Researcher: The target is a BON domain-containing protein from Chloroflexota.

Target sequence: MFYQIKIEGHLSPLWEIEFEGLTITLEDSGETLLTGPVVDQAALHGLLKKIRDLGLPLVSAARLRPDQSEDSE

Starting nanobody, numbered sequentially along its chain: QVQLVESGGGLVRTGGSLRLSCAASGSISGNYAVKWYRQAPGLQREWIATIYNPRYLRYASSVEGRFTGSRENEETVYLYLNNLEPEDTAVYYCEVVGMWEDRSYWGQGTQVTVSS

Backbone model:
């Protein structure tokens, strides 16, 4: 499964290593996207716990389509 | 700018313990994490621990269960090294990493030598 997690603020890309398999993208809006594969619900809850434990302000968590056809949005 | 000094290294026998210290010239609490690395001669630097707050402590699998980190105060973090093995011989470095700034600070390292 593929997820996109959004947090408020520009998290330093130096933190990418702490989010195994996720990519950090800094948005012009002042938010950060953590994007990548999340194997199951338990892994998702573990990721969300990590975000809470770091005190990162969660904005949203969205599952992306498993078969990501590259069409424009 | 933050200046960092590692200390507490030394020579110990296999199975021994040491306490490393990462001391900063200013506060490194709040929005800063302390990461520990080690580098044996001729090898690349290896991440071994991240210490942010009591809820966020992470360890490399090579040291998990043997090494424990804790924040002593706003300027100092400890790394407790237990059940040391010869393979743990390295220079140990701390890095202070800002959560909301793309910048980090490094110390000069402290030598740990584990004899058979």
């Amino acid at each position: 499964m593929f997820y996109q997690i959004k947090i408020e603020g520009h998290l330093s890309p130096l933190w990418e290593i702490e989010f195994e398999g996720l990519t950090i993208t800094l948005e012009d809006s002042g938010e950060t996207l953590l994007t990548g594969p999340v194997v199951d619900q338990a892994a998702l809850h573990g990721l969300l716990k990590k975000i809470r434990d770091l005190g990162l302000p969660l904005v949203s968590a969205a599952r992306l389509r498993p078969d990501q056809s590259e069409d424009s949005e | 700018q933050v200046q960092l000094v590692e200390s507490g290294g030394g020579l110990v026998r296999t199975g021994g313990s040491l306490r490393l210290s990462c001391a900063a010239s200013g506060s490194i609490s709040g929005n800063y994490a302390v990461k520990w690395y080690r580098q044996a001669p001729g090898l690349q630097r290896e991440w071994i621990a991240t210490i942010y707050n009591p809820r966020y402590l992470r360890y490399a699998s090579s040291v998990e269960g043997r090494f424990t980190g804790s924040r002593e105060n706003e300027e100092t973090v400890y790394l407790y090294l237990n059940n040391l093995e010869p393979e743990d011989t390295a220079v140990y470095y701390c890095e202070v990493v800002g959560m909301w700034e793309d910048r980090s600070y490094w110390g000069q390292g402290t030598q740990v030598t584990v004899s058979s």

Modeller: All structures and binding effects here are computational predictions rather than laboratory measurements.

Researcher: In the first round, does binding survive the nanobody edits N53H and V97M intact?

Modeller: No, it is predicted to weaken. In CDR2, N53 hydrogen-bonds to the backbone of target D53, whereas histidine only grazes that residue. In CDR3, methionine rests on target L14 and W15 as valine does. Binder Y56 also stops packing against target E18. The lost hydrogen bond is a plausible cause, though the edits aren't separated. The starting design remains the reference.

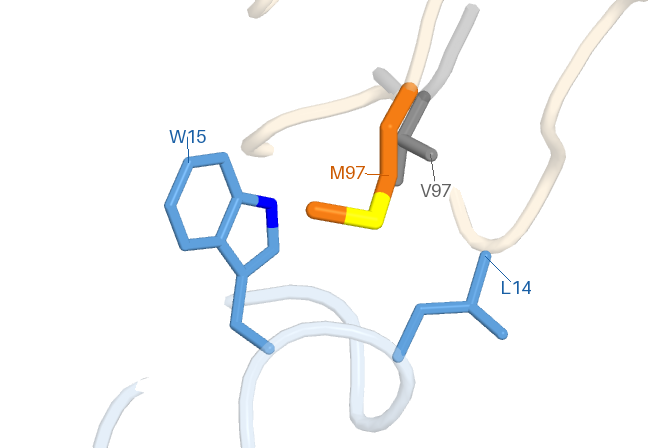
V97M beside target L14 and W15, with the old side chain gray, the new one orange and target residues blue. Each close-up shows one of several predicted models, with close polar atoms joined by dashes; the discussion ignores those that don't recur across predictions.

Researcher: Would Y56N with G98E be worth keeping?

Modeller: No, predicted binding declines. Y56 in CDR2 hydrogen-bonds to target E18 and lies against E18, K50 and L54. The much shorter asparagine reaches only L54, and binder T50 loses its own hydrogen bond to E18. Glutamate at 98 preserves the backbone hydrogen bond to target W15, so suspicion falls mainly on losing the tyrosine.

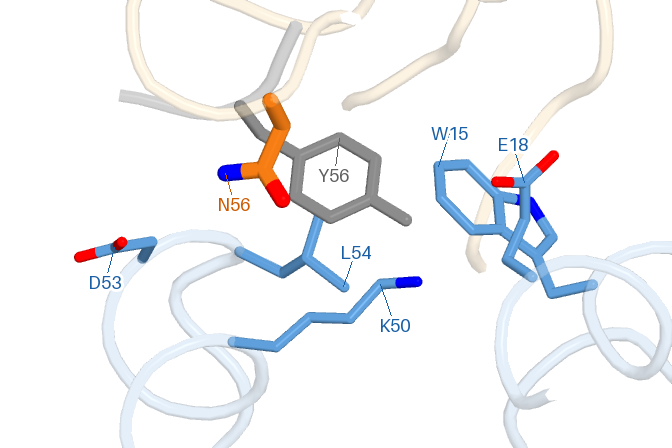
Y56N with target W15, E18, K50, D53 and L54.

Researcher: Does the V97I, G98A variant bind more tightly than the reference?

Modeller: Yes, more tightly in the prediction, and it becomes the reference. The partners are unchanged: residue 97 sits against target L14 and W15, and the backbone of 98 hydrogen-bonds to W15. Isoleucine may fill that hydrophobic patch better, and alanine may stiffen CDR3, but the contacts don't show which matters.

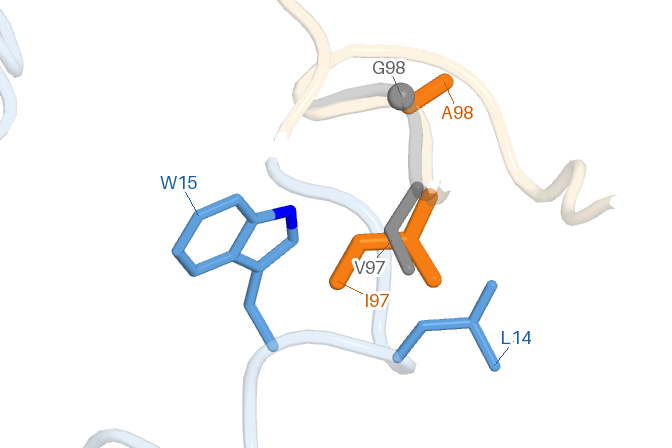
V97I and G98A with target L14 and W15.

Researcher: How does binding fare with D102E and S104Q?

Modeller: It is predicted to improve, so both edits join I97 and A98 in the reference. In CDR3, D102 only skims target S12, P13 and L14, and S104 hardly reaches L14. Now E102 packs against P13 and L14, and Q104 against L14. The extra length probably lets their carbon stems cover this nonpolar start of the target's helix.

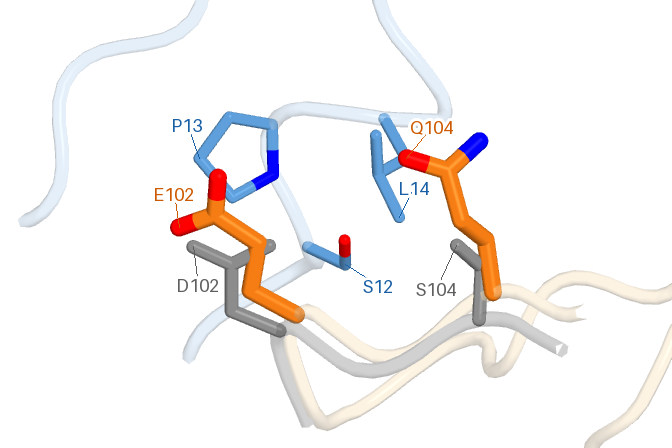
D102E and S104Q with target S12, P13 and L14.

Researcher: Is there a case for adopting Y52M and Y56E?

Modeller: No, predicted binding drops sharply. In CDR2, Y52 lies against target W15 and L54; methionine keeps W15 but trades L54 for E18 and K50. Glutamate at 56 touches only K50, giving up E18 and L54. Binder T50 lets go of E18, and N53 loses its backbone hydrogen bond. New links, from binder N31 to the L54 backbone and binder R58 to E18, apparently cannot make up for removing both rings.

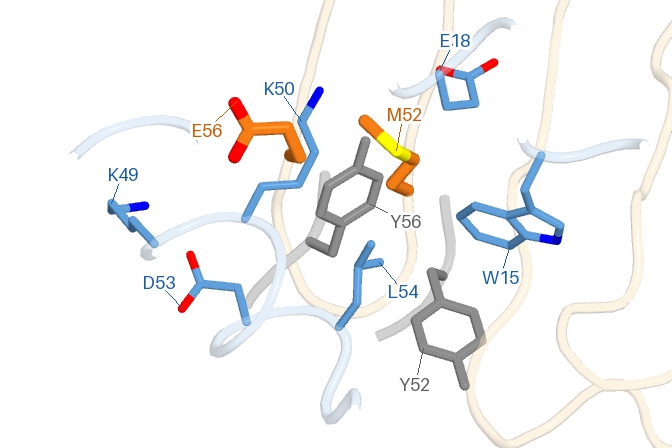
Y56E and Y52M with target W15, E18, K50 and L54.

Researcher: Do A33L and E102D give a tighter binder?

Modeller: No, a weaker one in the model. Leucine at 33 in CDR1 keeps alanine's contact with target W15 and reaches E18, while binder T50 loses E18. Shortening 102 reduces its packing on target P13 and L14 to a graze. Binder M99 also leaves target L54, though R55 gains a salt bridge to target D53. Either edit could be responsible.

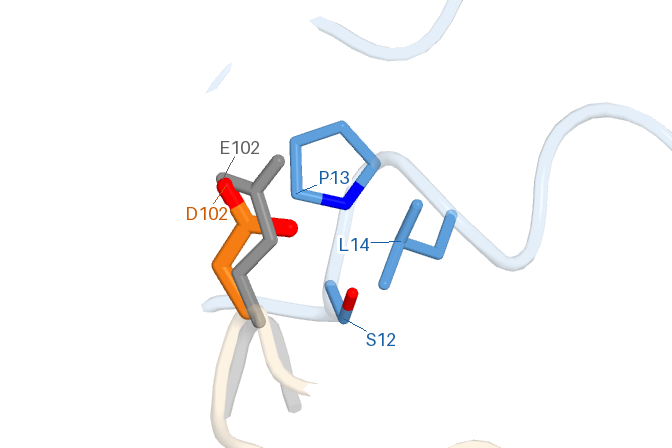
E102D with target S12, P13 and L14.

Researcher: Does binding hold up under N53R and Q104F?

Modeller: No, it is predicted to weaken greatly. Arginine forms no stable target contact, forfeiting asparagine's hydrogen bond to the target D53 backbone. Phenylalanine meets target L14 as glutamine does, but binder I97 and E102 both lose L14. The ring may crowd its neighbours off that leucine, so both edits are suspect.

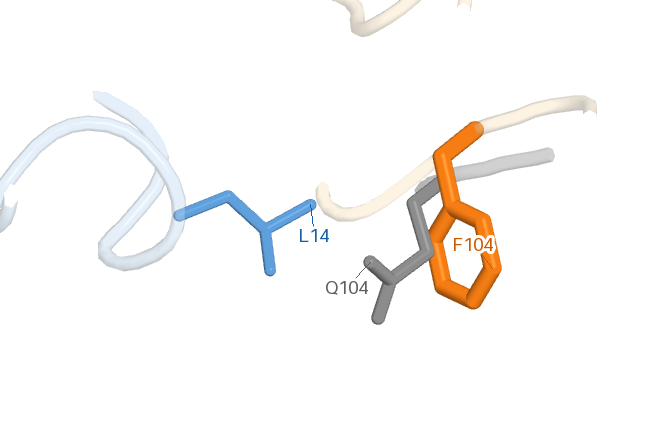
Q104F with target L14.

Researcher: Would Y56R with W100S be worth adopting?

Modeller: No, predicted binding falls steeply, and the complex has no reliable arrangement. In the reference, W100 in CDR3 spans the target loop residues G9, H10, L11, L56 and P57, a surface serine is too small to cover. Y56's hold on target E18, K50 and L54 is at stake too, so neither edit can be singled out.

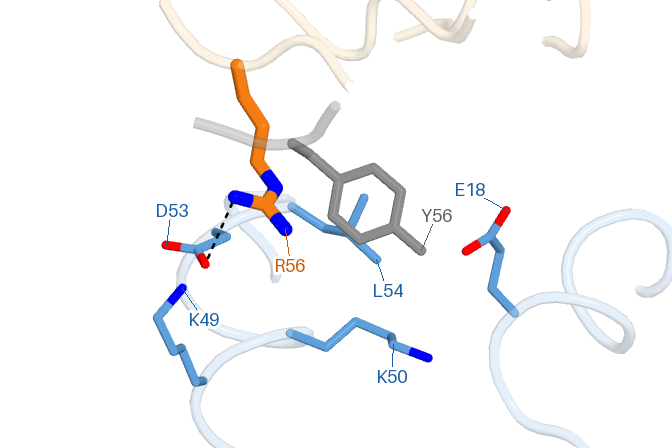
Y56R with target E18, K50, D53 and L54.

Researcher: Does the A33L, Y52F variant bind more tightly?

Modeller: No, about as tightly by prediction, so the reference stays. Phenylalanine retains tyrosine's contacts with target W15 and L54, suggesting the hydroxyl is dispensable. Leucine again adds target E18 to W15, while binder T50 loses E18 and I97 loses W15. Since A33L is tolerated here, E102D looks the likelier problem in their earlier pairing.

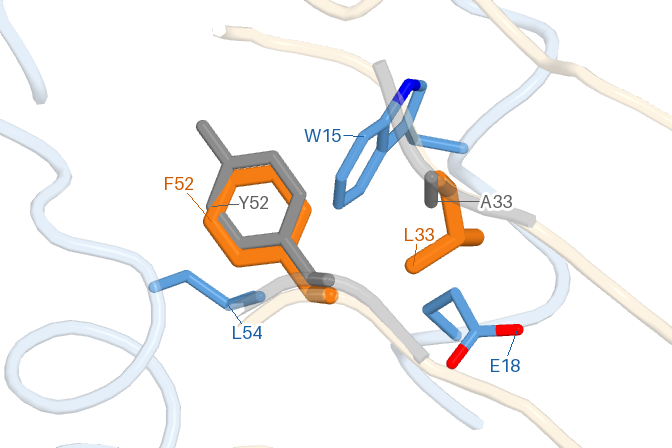
Y52F and A33L with target W15, E18 and L54.

Researcher: Does binding survive Y52F paired with E102L?

Modeller: Yes, essentially intact in the model, and the reference is unchanged. F52 again sits against target W15 and L54. Leucine at 102 gives up target P13 but holds L14. That position seems to need packing against L14 more than a negative charge, which would also fit aspartate's poorer showing.

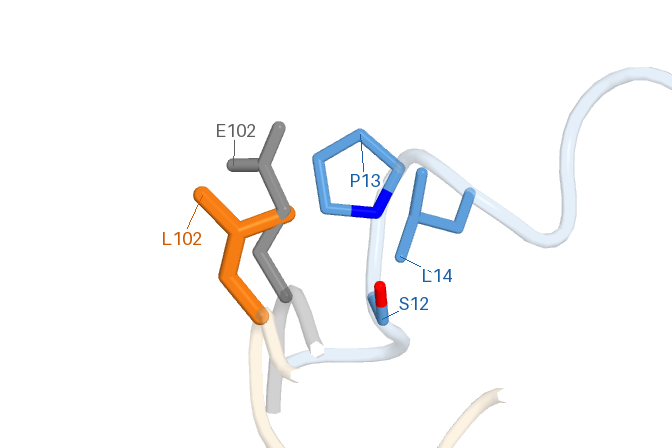
E102L with target S12, P13 and L14.

Researcher: Would K35H and R55W be worth keeping?

Modeller: No, computed binding declines. K35 in CDR1 forms a salt bridge with target E18, which the mostly neutral histidine replaces with a hydrogen bond. In CDR2, tryptophan leans on target D53 as arginine does, but without a complementary charge. Binder R58 picks up a salt bridge to E18, yet removing positive charges beside these acids plausibly costs more.

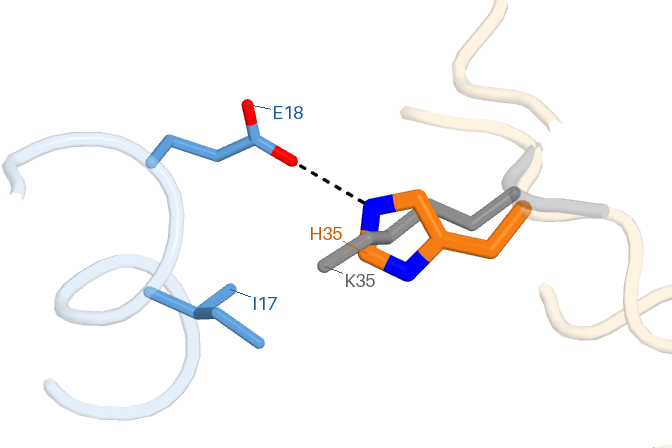
K35H with target I17 and E18.

Researcher: Is binding tighter with A33V and Y56K?

Modeller: No, it is predicted to be far weaker, with no dependable placement on the target. Branched valine might fit poorly where alanine meets target W15. Lysine could in principle pair with target E18, but it lacks tyrosine's flat surface and might be repelled by target K50. Without a pose, these remain guesses.

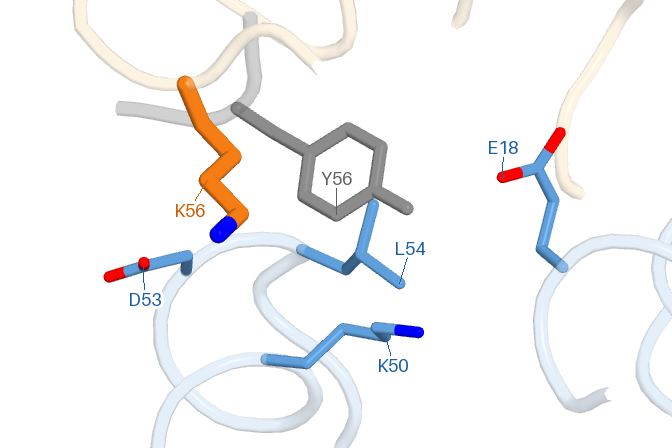
Y56K with target E18, K50, D53 and L54.

Researcher: Does binding withstand A33S and R58Y?

Modeller: No, the predicted loss is large. Serine still touches target W15. R58 in CDR2 only brushes target K50 and D53, and tyrosine there has no lasting contact. Binder T50 loses target E18, and E102 loses P13. Similar losses are tolerated in other rounds, so the contacts don't explain the size of this drop.

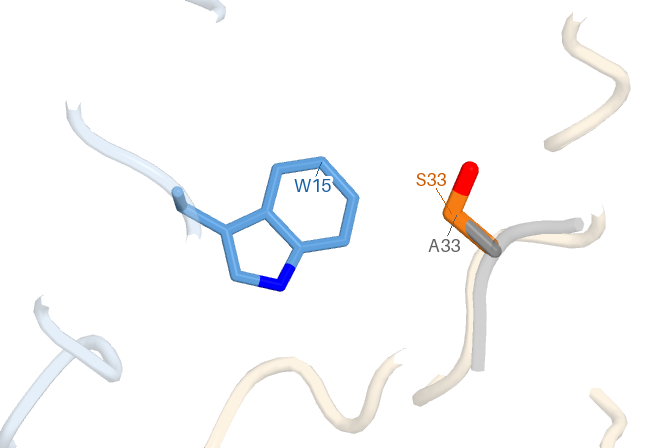
A33S with target W15.

Researcher: Should N53Y and Y56W be adopted?

Modeller: No, predicted binding declines steeply. Tyrosine at 53 finds no stable partner, losing the hydrogen bond to the target D53 backbone. Tryptophan at 56 still covers target K50 and L54 but neither packs against nor hydrogen-bonds to E18. Aromatic bulk apparently cannot stand in for these well-placed polar groups.

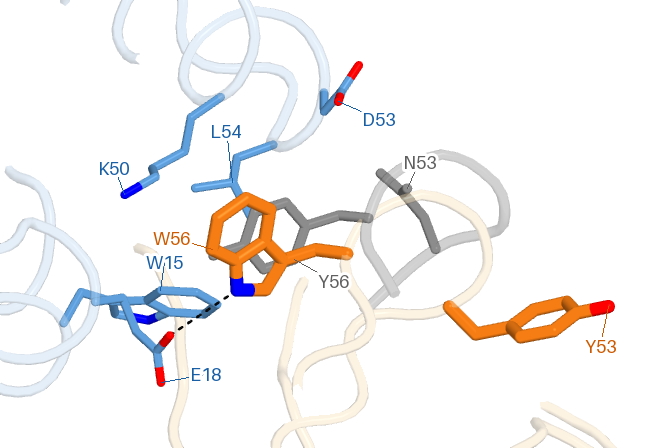
Y56W and N53Y with target W15, E18, K50, D53 and L54.

Researcher: Does the I97V, Q104S variant bind more tightly?

Modeller: No, less tightly in the prediction. Both edits restore starting residues. Valine still meets target L14 and W15, but serine scarcely reaches L14, which glutamine packs against. This supports fuller coverage of L14 being useful, without showing each position's share.

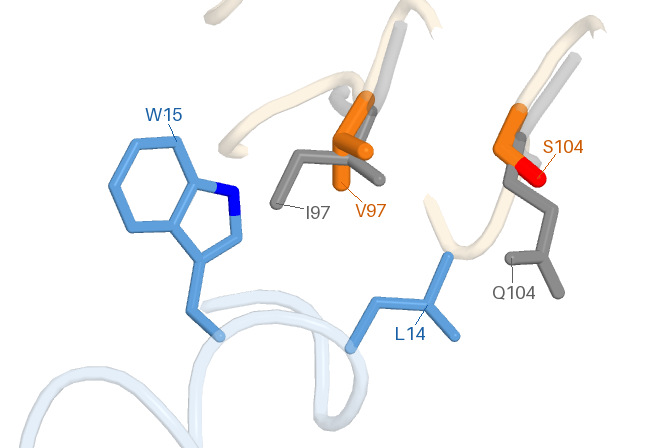
I97V and Q104S with target L14 and W15.

Researcher: Does binding come through Y56K and W100Y intact?

Modeller: No, it is predicted to weaken severely, and no trustworthy pose emerges. Tyrosine is aromatic but offers less surface than W100 spreads over target G9 to L11, L56 and P57. However, the other variant carrying Y56K also lacks a pose while retaining W100, so this says little about tyrosine at 100.

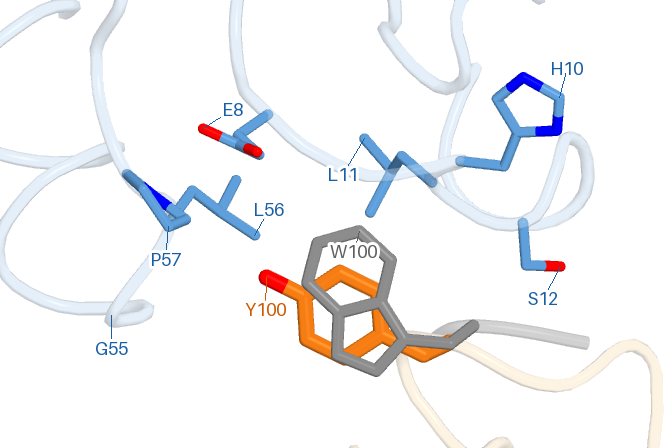
W100Y with target H10, L11, L56 and P57.

Researcher: Would T50D with Q104R be worth keeping?

Modeller: No, predicted binding is much poorer. T50 in CDR2 touches and hydrogen-bonds to target E18; aspartate instead puts a negative charge beside that glutamate. Arginine at 104 preserves the contact with target L14. Binder R58 gains a salt bridge to E18, and M99 loses target L54. Repulsion is the likeliest explanation, since merely losing T50's bond can be tolerated.

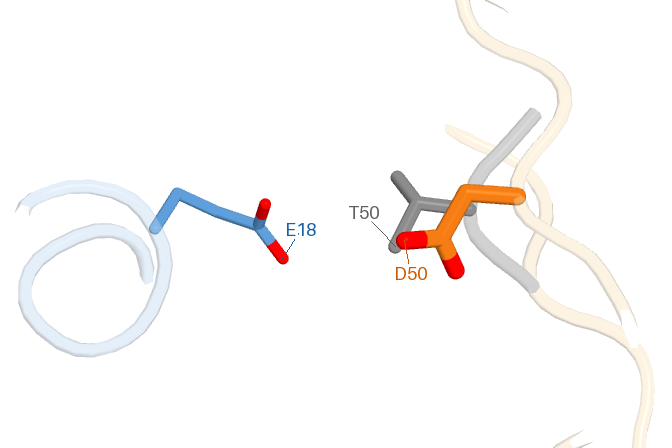
T50D with target E18.

Researcher: Do Y52D and R55Y make binding tighter?

Modeller: No, far weaker by prediction, and the binder's position becomes uncertain. Aspartate would put a charge where Y52's ring meets hydrophobic target W15 and L54, while tyrosine at 55 removes the positive charge next to target D53. Both changes could contribute.

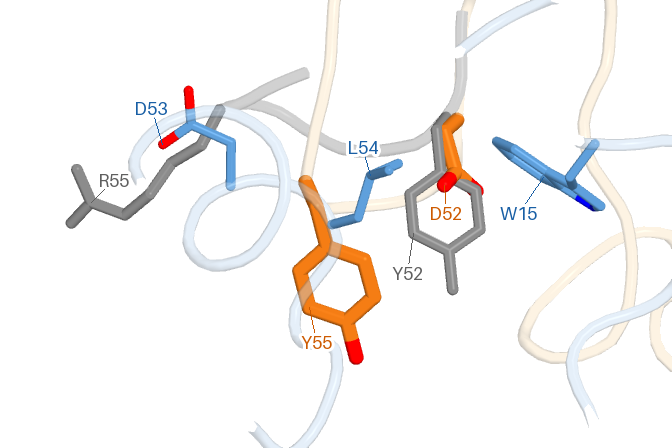
Y52D and R55Y, with the variant laid onto the reference pose, beside target W15, D53 and L54.

Researcher: Which design is best overall?

Modeller: The reference carrying V97I, G98A, D102E and S104Q. It is predicted to bind better than the starting design, with a confidently modelled interface.

Final sequence: QVQLVESGGGLVRTGGSLRLSCAASGSISGNYAVKWYRQAPGLQREWIATIYNPRYLRYASSVEGRFTGSRENEETVYLYLNNLEPEDTAVYYCEVIAMWEERQYWGQGTQVTVSS

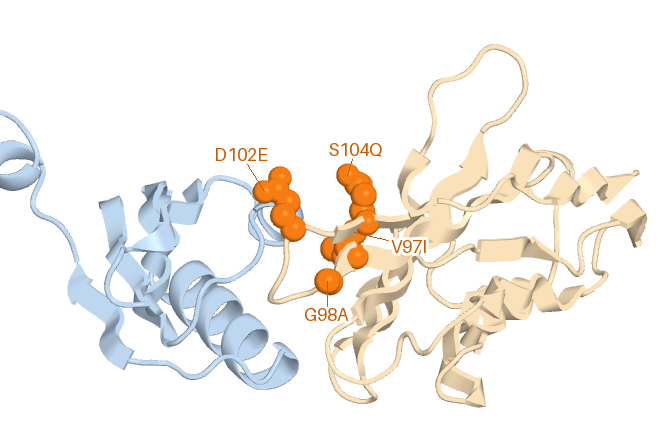
The final complex, with the target pale blue, the binder pale orange and side chains that differ from the start as orange spheres.

Researcher: What does this target want from a binder?

Modeller: The predictions favor close coverage of its hydrophobic surface, though paired edits leave individual contributions uncertain. Around target P13, L14 and W15, they favor isoleucine at binder 97, alanine at 98, and enough reach at 102 and 104: glutamate or leucine at the first, glutamine at the second. Binder M99 covers target W15, L54 and L56, W100 lies across the adjoining loops, and the backbones of 99 and 101 hydrogen-bond to target S12. Position 52 suits tyrosine or phenylalanine against target W15 and L54.

Target E18 is best met by binder K35, T50 and Y56, and target D53 by binder N53 and R55. Every variant replacing Y56 or N53 is predicted to bind worse, as are those replacing W100 or R58, although R58's role is unexplained. The predictions argue against an acid beside target E18, a charge at binder 52, bulky residues at 53, and shortening the side chains that reach target L14.